A glycine, flanked by a second glycine and a histidine, lays bare a stretch of loop backbone on our target, an iron-sulfur cluster biosynthesis family protein from Paenibacillus. A short helix lies to one side and a proline-rich loop close by. The binder is a nanobody, numbered sequentially along its chain. Every complex here is a computer model, and every binding outcome a prediction drawn from those models.

Target: MTLTSSASEQLAKRLGGHPGTLRLVYDSEGCGCAVDGVAALWITGAPENGDVSVADGPPAGIWIDPRQLIFFEDNVKLDYREHARSFRLYSDNQIYSGSLSVIDRRPAPIV

Starting nanobody: EVQLVESGGGLVQAGGSLRLSCVASGITVSTAYLAWYRQPPGNERDWVATIFSKLLFYADSVKGRFTVSRDNAKNTLYLQMNSLEPEDTATYYCWDWNNRIWGQGTLVTVSS

In silico complex, binder last:
């Protein structure tokens, strides 16, 4: 998995300059049509036990549950399109998401 | 081997200025994700600022007073601290995200 410079910079903004971890997830429950699931990125504090690395960053390492690797090609790319204000997850062969959700799953700060 | 060495700390009066240096070896400062942290006496380390690519991030408590910069030829990260307050008294550390390496720290004491 590779990140464009625009994607790396936008993720750094989402992290607010703090260190973090990203998790690539494939959610098959949200569709309702019997078809493909939806990819998303989660901002987390640390990798889950058993996760494997799919990118080193910067600004953060990207990890995945190895059981979900089957949903992704080896050479997936992440871009951020400024005009659309959205992340695009794709390969040379397909688009996984034209508007990839980045969801902050870190605990809320304790005052 | 990756090493970070801070310097430039000292005693300064409130309202004064200091510039801290972090000399790096084993990494390239121009492309690294680097940060300054500080540890006030008896407290945990607090985030101060981050530099990554063309992006600069600052904690609210230092915004407008502190500036991060780098000199790629010297492989050095700087923290310019202006309008210092007694609450800025701390040991200041530079940190490299990729290697998870801290420097040894440099003490800044701001007197009233």
């Amino acid at each position: 998995m590779t990140l464009t410079s625009s994607a790396s910079e936008q993720l750094a903004k989402r992290l607010g300059g703090h260190p973090g971890t990203l998790r690539l997830v494939y959610d098959s429950e949200g569709c309702g049509c019997a078809v493909d699931g939806v990819a998303a990125l989660w901002i987390t504090g640390a990798p889950e036990n058993g996760d494997v690395s799919v990118a080193d960053g910067p600004p953060a390492g990207i990890w995945i549950d190895p059981r979900q690797l089957i949903f992704f090609e080896d050479n997936v790319k992440l871009d951020y399109r400024e005009h659309a204000r959205s992340f695009r997850l794709y390969s040379d062969n397909q688009i996984y998401s034209g508007s990839l959700s980045v969801i902050d799953r870190r605990p809320a700060p304790i005052v | 081997e990756v090493q970070l060495v801070e310097s430039g700390g000292g005693l300064v009066q409130a309202g004064g200025s200091l510039r801290l240096s972090c000399v790096a070896s084993g990494i390239t400062v121009s492309t690294a994700y680097l940060a300054w942290y500080r540890q006030p006496p008896g407290n945990e380390r607090d985030w101060v600022a981050t530099i990554f690519s063309k992006l600069l991030f600052y904690a609210d408590s230092v915004k407008g007073r502190f500036t991060v910069s780098r000199d790629n030829a010297k492989n050095t990260l700087y923290l310019q601290m202006n309008s210092l307050e007694p609450e800025d008294t701390a040991t200041y550390y530079c940190w490299d995200w990729n290697n998870r390496i801290w420097g040894q720290g440099t003490l800044v004491t701001v007197s009233s």

That glycine is the target's G17, and the binder's Y33 and T50 both hydrogen-bond to its backbone. CDR2 runs along the target helix, with K54 forming a salt bridge to E9, while W95 and W97 of CDR3 rest against the target's P19. Each mutant is built on the best design so far, the working design, and compared with it.

## Mutant 1: F57Y

F57Y is likely a large setback. The binder's F57, in CDR2, lies across the target's A12, K13, G16 and G17, where helix turns into loop. Tyrosine adds only a hydroxyl, which may be awkward to accommodate there, but the mutant has no reliable pose in which to check. We keep phenylalanine.

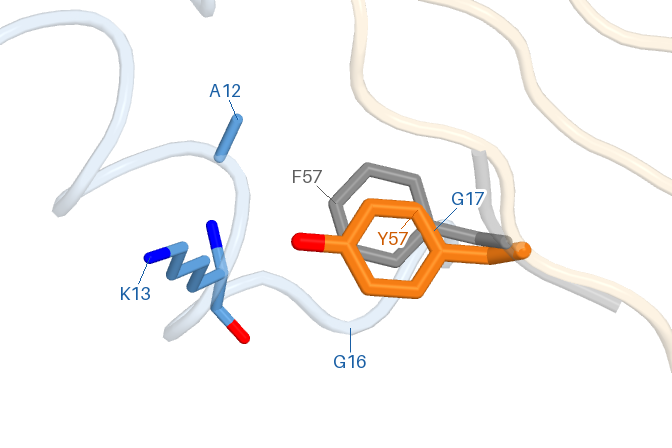
F57Y beside the target's A12, K13, G16 and G17, with the old side chain gray, the new one orange and target residues blue. Here and below, any dashes link polar atoms that lie close in one sampled model; the text follows the consensus of the predictions, so the two can differ.

## Mutant 2: S53T/W97L

S53T/W97L is predicted to be highly favorable for binding. In CDR2, T53 keeps the serine's hydrogen bond to the target's E9 and, with an extra methyl, also packs against it. In CDR3, W97 spreads over the target's P19, D56 and P59 through G61, whereas the smaller L97 touches just H18 and P19.

The binder's Y33 also gains packing on the target's L15, G17 and H18, while its W47 slips off G17 and its F57 off A12. The nanobody may be seating better against the glycine loop, though we cannot divide the credit between the changes. Both enter the working design.

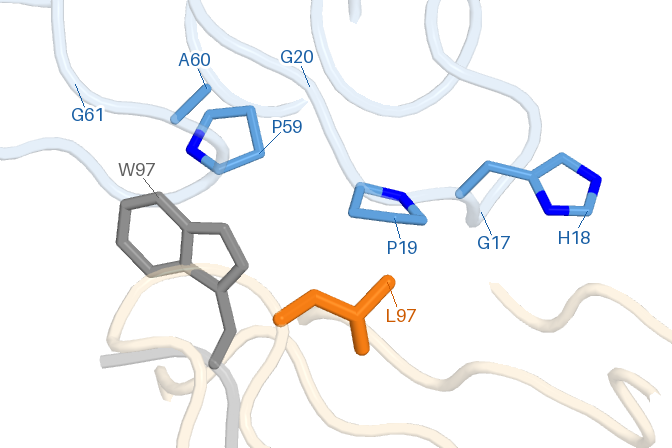
W97L among the target's H18, P19, P59 and their neighbors.

## Mutant 3: L97W/N98T

Adding L97W/N98T to the binder should make binding much weaker. Both changes fall in CDR3, where L97 meets the target's H18 and P19, and N98 packs on P58 and P59 while hydrogen-bonding to the backbone of D56 and A60. One restores a bulky ring and the other removes an amide. With no convincing complex, neither can be singled out, and both are dropped.

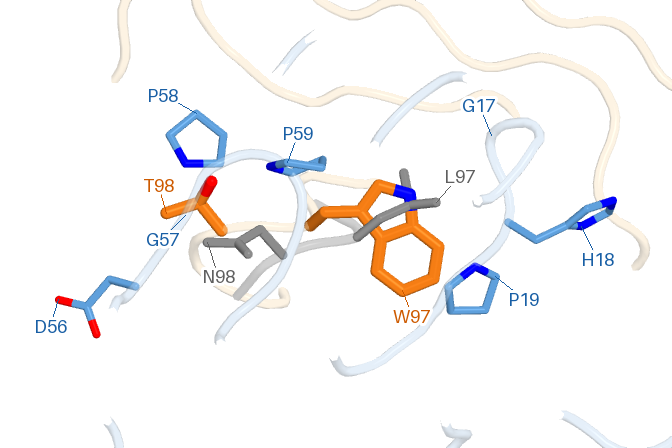
L97W/N98T near the target's G17 to P19 and D56 to P59.

## Mutant 4: Y33M/F57L

Relative to the working design, Y33M/F57L sharply weakens the predicted association. Y33, in CDR1, packs on the target's L15, G17, H18 and P59 and hydrogen-bonds to the backbone of G17 and H18; F57 covers K13, G16 and G17. The mutant loses two flat rings and a hydroxyl at once, and finds no dependable pose. Either substitution could be responsible, and we keep neither.

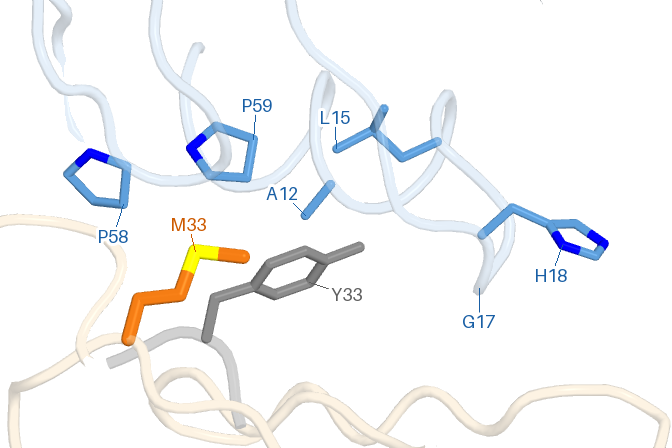
Y33M with the target's A12, L15, G17, H18, P58 and P59.

## Mutant 5: L55F

Judged against the working design, the L55F mutant's modeled hold is far looser. L55, in CDR2, rests on the target's E9 and K13, a helical turn apart, whose side chains offer greasy stems beneath their charged tips. A rigid ring perhaps fits there less well than leucine, although the model settles on no clear arrangement. Leucine stays.

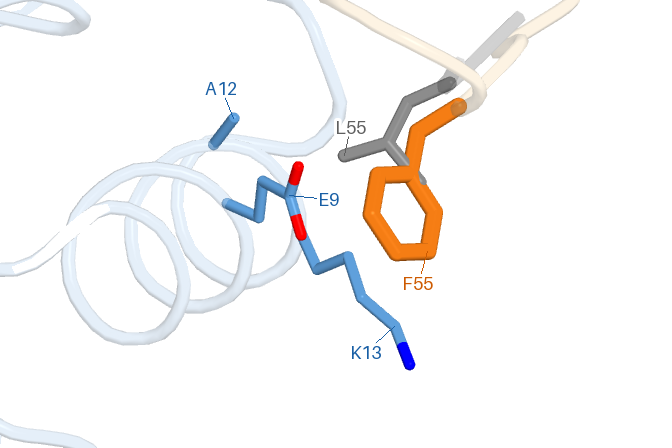
L55F beside the target's E9, A12 and K13.

## Mutant 6: Y33W

With Y33W present, the binder's hold is expected to loosen greatly. Tryptophan is still aromatic, but it is wider and puts its hydrogen-bond donor elsewhere. No trustworthy pose emerges, and I suspect it cannot reproduce tyrosine's fit to the target's G17 and H18 backbone. We retain Y33.

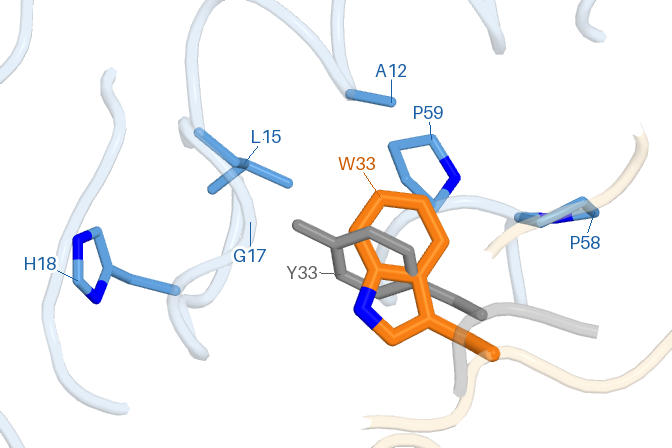
Y33W near the target's L15, G17, H18 and P59.

## Mutant 7: F52Y/R100I

F52Y/R100I is likely a wash. In CDR2, Y52 touches the same target residues as F52, bridging S8, E9 and A12 on the helix to P58 and P59. In CDR3, R100 only grazes the target's G20, T21 and G45, and I100 makes no lasting contact. The binder's L97 also lets go of H18, and its N98 of P59. The hydroxyl looks tolerated, at least in this pairing, but the working design is unchanged.

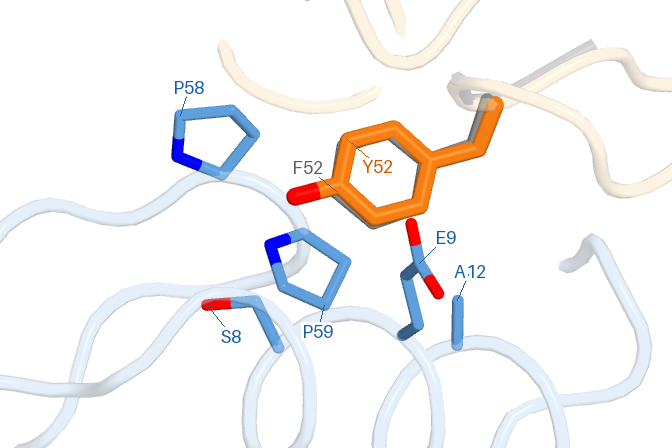
F52Y with the target's S8, E9, A12, P58 and P59.

## Mutant 8: F52G

F52G is predicted to be very unfavorable for binding. Glycine removes the whole ring spanning the target's helix and prolines, and makes CDR2 more flexible too. The complex no longer models with confidence, presumably because that bridge is gone. F52 remains.

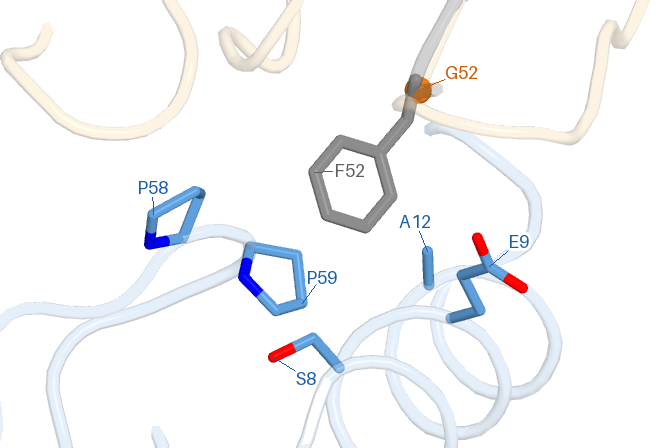
F52G laid onto the earlier design's pose, by the target's S8, E9, A12, P58 and P59.

## Mutant 9: T50Y

Adding T50Y should make binding far weaker. T50, in CDR2, sits directly against the target's G17 and hydrogen-bonds to its backbone. A glycine allows a very close approach, probably leaving no room for a tyrosine ring, and the mutant has no credible pose. We keep threonine.

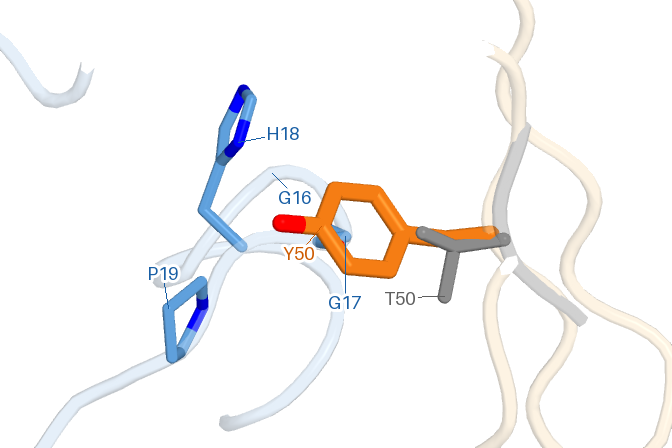
T50Y laid onto the earlier design's pose, beside the target's G16 to P19.

## Mutant 10: F57Y

Relative to the working design, which now carries S53T/W97L, F57Y weakens the predicted association. This time there is a pose to inspect: Y57 stays on the target's G16 and G17 but loses K13. The hydroxyl apparently gains no partner to make up for the lost packing, so the change is again discarded.

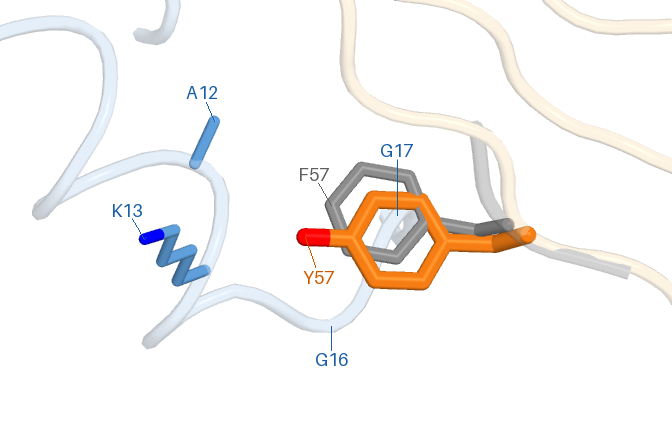
F57Y against the target's A12, K13, G16 and G17.

## Mutant 11: N98T

The N98T mutant's modeled hold is firmer than the working design's. T98 still packs on the target's P58 and P59, but trades asparagine's hydrogen bonds to the D56 and A60 backbone for one to the P59 backbone. The binder's L97 loses H18.

The contacts alone do not explain the gain, though a compact side chain with both methyl and hydroxyl may suit a proline surface. N98T is carried forward, and its behavior alone points to the tryptophan as the trouble in L97W/N98T.

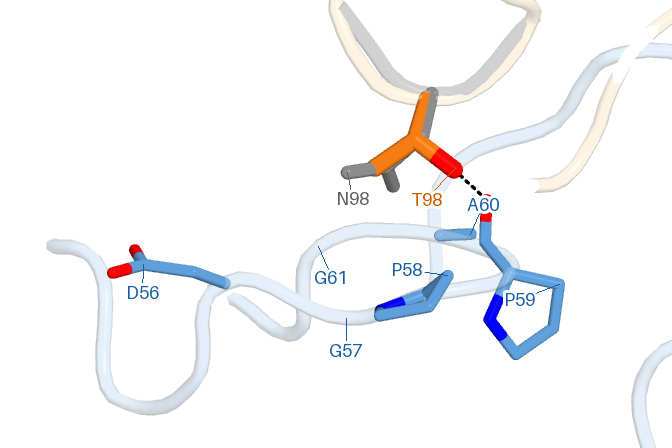
N98T alongside the target's D56 to G61.

## Mutant 12: T50L

With T50L present, the binder's hold is expected to loosen drastically. Leucine is smaller than tyrosine, yet it too yields no reliable complex. Both are larger than threonine and lack its short-reaching hydroxyl, so crowding at the target's G17, loss of the hydrogen bond, or both could be the cause. T50 stays.

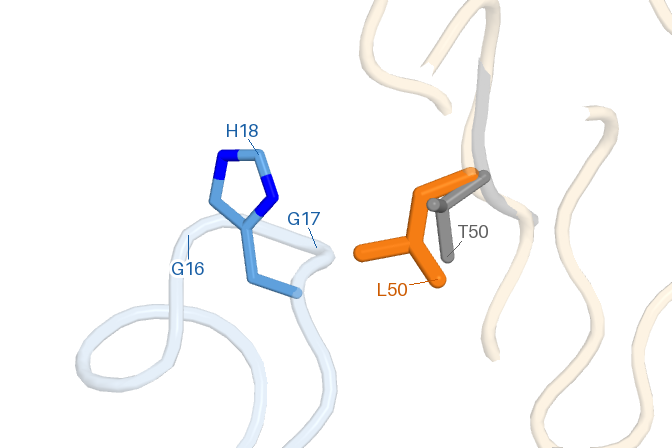
T50L laid onto the earlier design's pose, next to the target's G16, G17 and H18.

## Mutant 13: F52V

F52V is likely a severe setback. Valine is hydrophobic but probably too short to reach both the target's helix and its P58 and P59, and the pose becomes uncertain. Taken with glycine and tyrosine, this suggests the position needs the span of a ring. We keep F52.

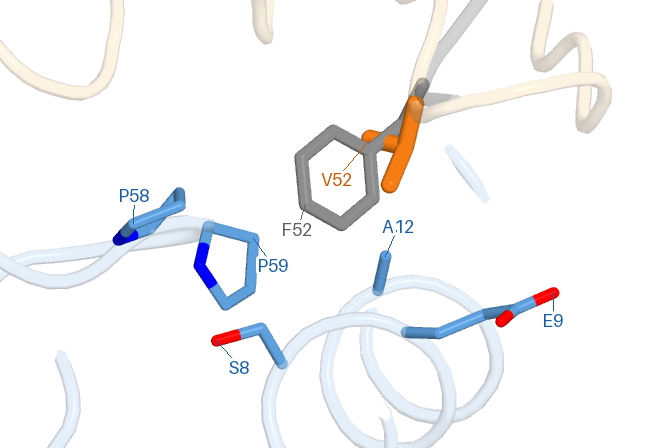
F52V near the target's S8, E9, A12, P58 and P59.

## Mutant 14: F57W

F57W is predicted to be about neutral for binding. Like tyrosine, tryptophan keeps the target's G16 and G17 and gives up K13, but it also picks up A12, and the binder's L97 regains H18. That extra packing may be why it breaks even where tyrosine does not. The working design keeps phenylalanine.

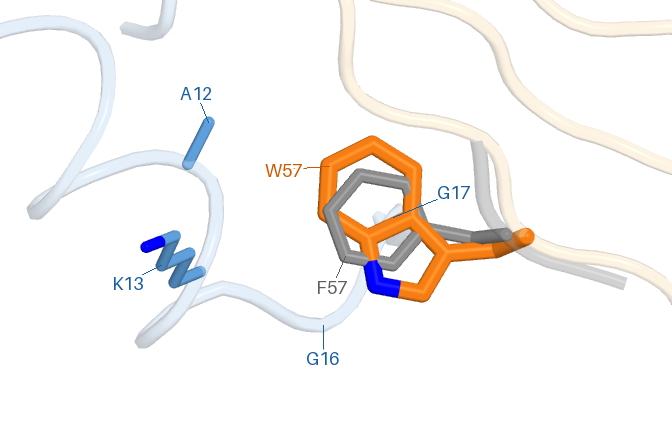
F57W over the target's A12, K13, G16 and G17.

## Mutant 15: L34I

Adding L34I should leave binding essentially no different. Neither side chain at this CDR1 position makes steady contact with the target, and residue 34 probably faces the nanobody's core. The binder's Y33 gains a contact with A12 and its L97 one with H18, to no apparent benefit. The change is not kept.

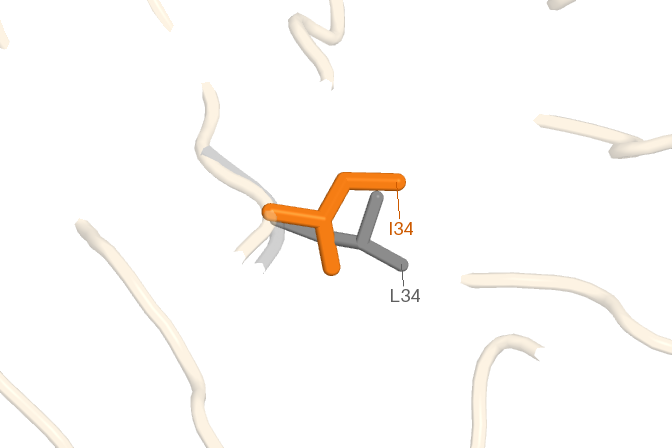
L34I, with no target residue close enough to be drawn.

## Mutant 16: W95V

Relative to the working design, W95V strengthens the predicted association. W95, in CDR3, packs on the target's P19, while V95 has no persistent target contact, so the gain is not a direct one. In this model the binder's R100, earlier only a glancing contact, hydrogen-bonds to the target's T21 and the backbone of G20 and G45. Removing the bulky ring may let CDR3 settle into that position. We keep the change.

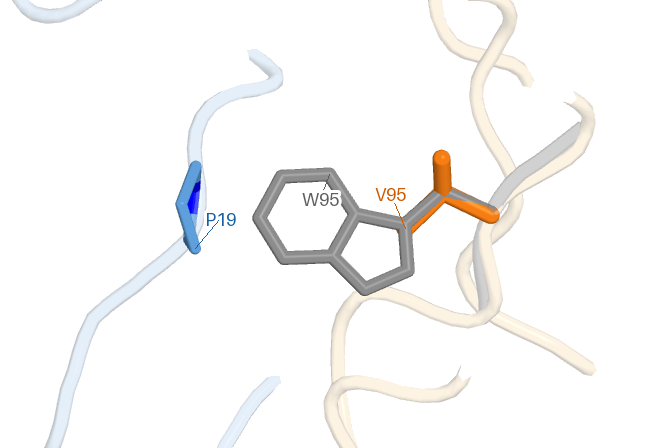
W95V beside the target's P19.

## What the target wants

The best design carries S53T/W95V/W97L/N98T. It has a confidently modeled interface and is predicted to bind far better than the starting nanobody.

Final nanobody: EVQLVESGGGLVQAGGSLRLSCVASGITVSTAYLAWYRQPPGNERDWVATIFTKLLFYADSVKGRFTVSRDNAKNTLYLQMNSLEPEDTATYYCVDLTNRIWGQGTLVTVSS

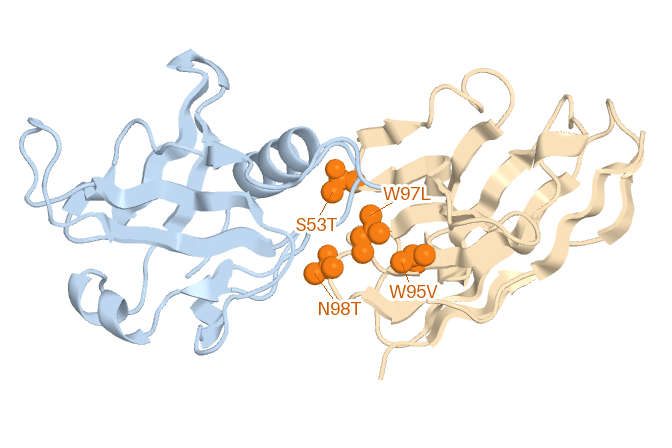
The whole final complex, with the target pale blue, the binder pale orange and side chains that differ from the start as orange spheres.

The predictions favor a close fit to the exposed backbone of the target's G17 and H18, supplied by tyrosine at binder position 33 and a small hydroxyl-bearing threonine at 50. They favor an aromatic ring at 52 to join the target's helix to its prolines, and phenylalanine or tryptophan at 57 over the glycines. Along the helix, the binder's T53, K54 and L55 offer the target's E9 a hydrogen bond, a salt bridge and aliphatic packing. In CDR3, the models prefer modest side chains near the target's prolines, V95, L97 and T98, with R100 reaching polar groups beyond.

The changes they disfavor are larger residues at 33, 50 and 55, small ones at 52, tyrosine at 57, and tryptophan at 95 and probably 97. On this surface, a side chain that fits appears to be worth more than one that merely touches more of the target.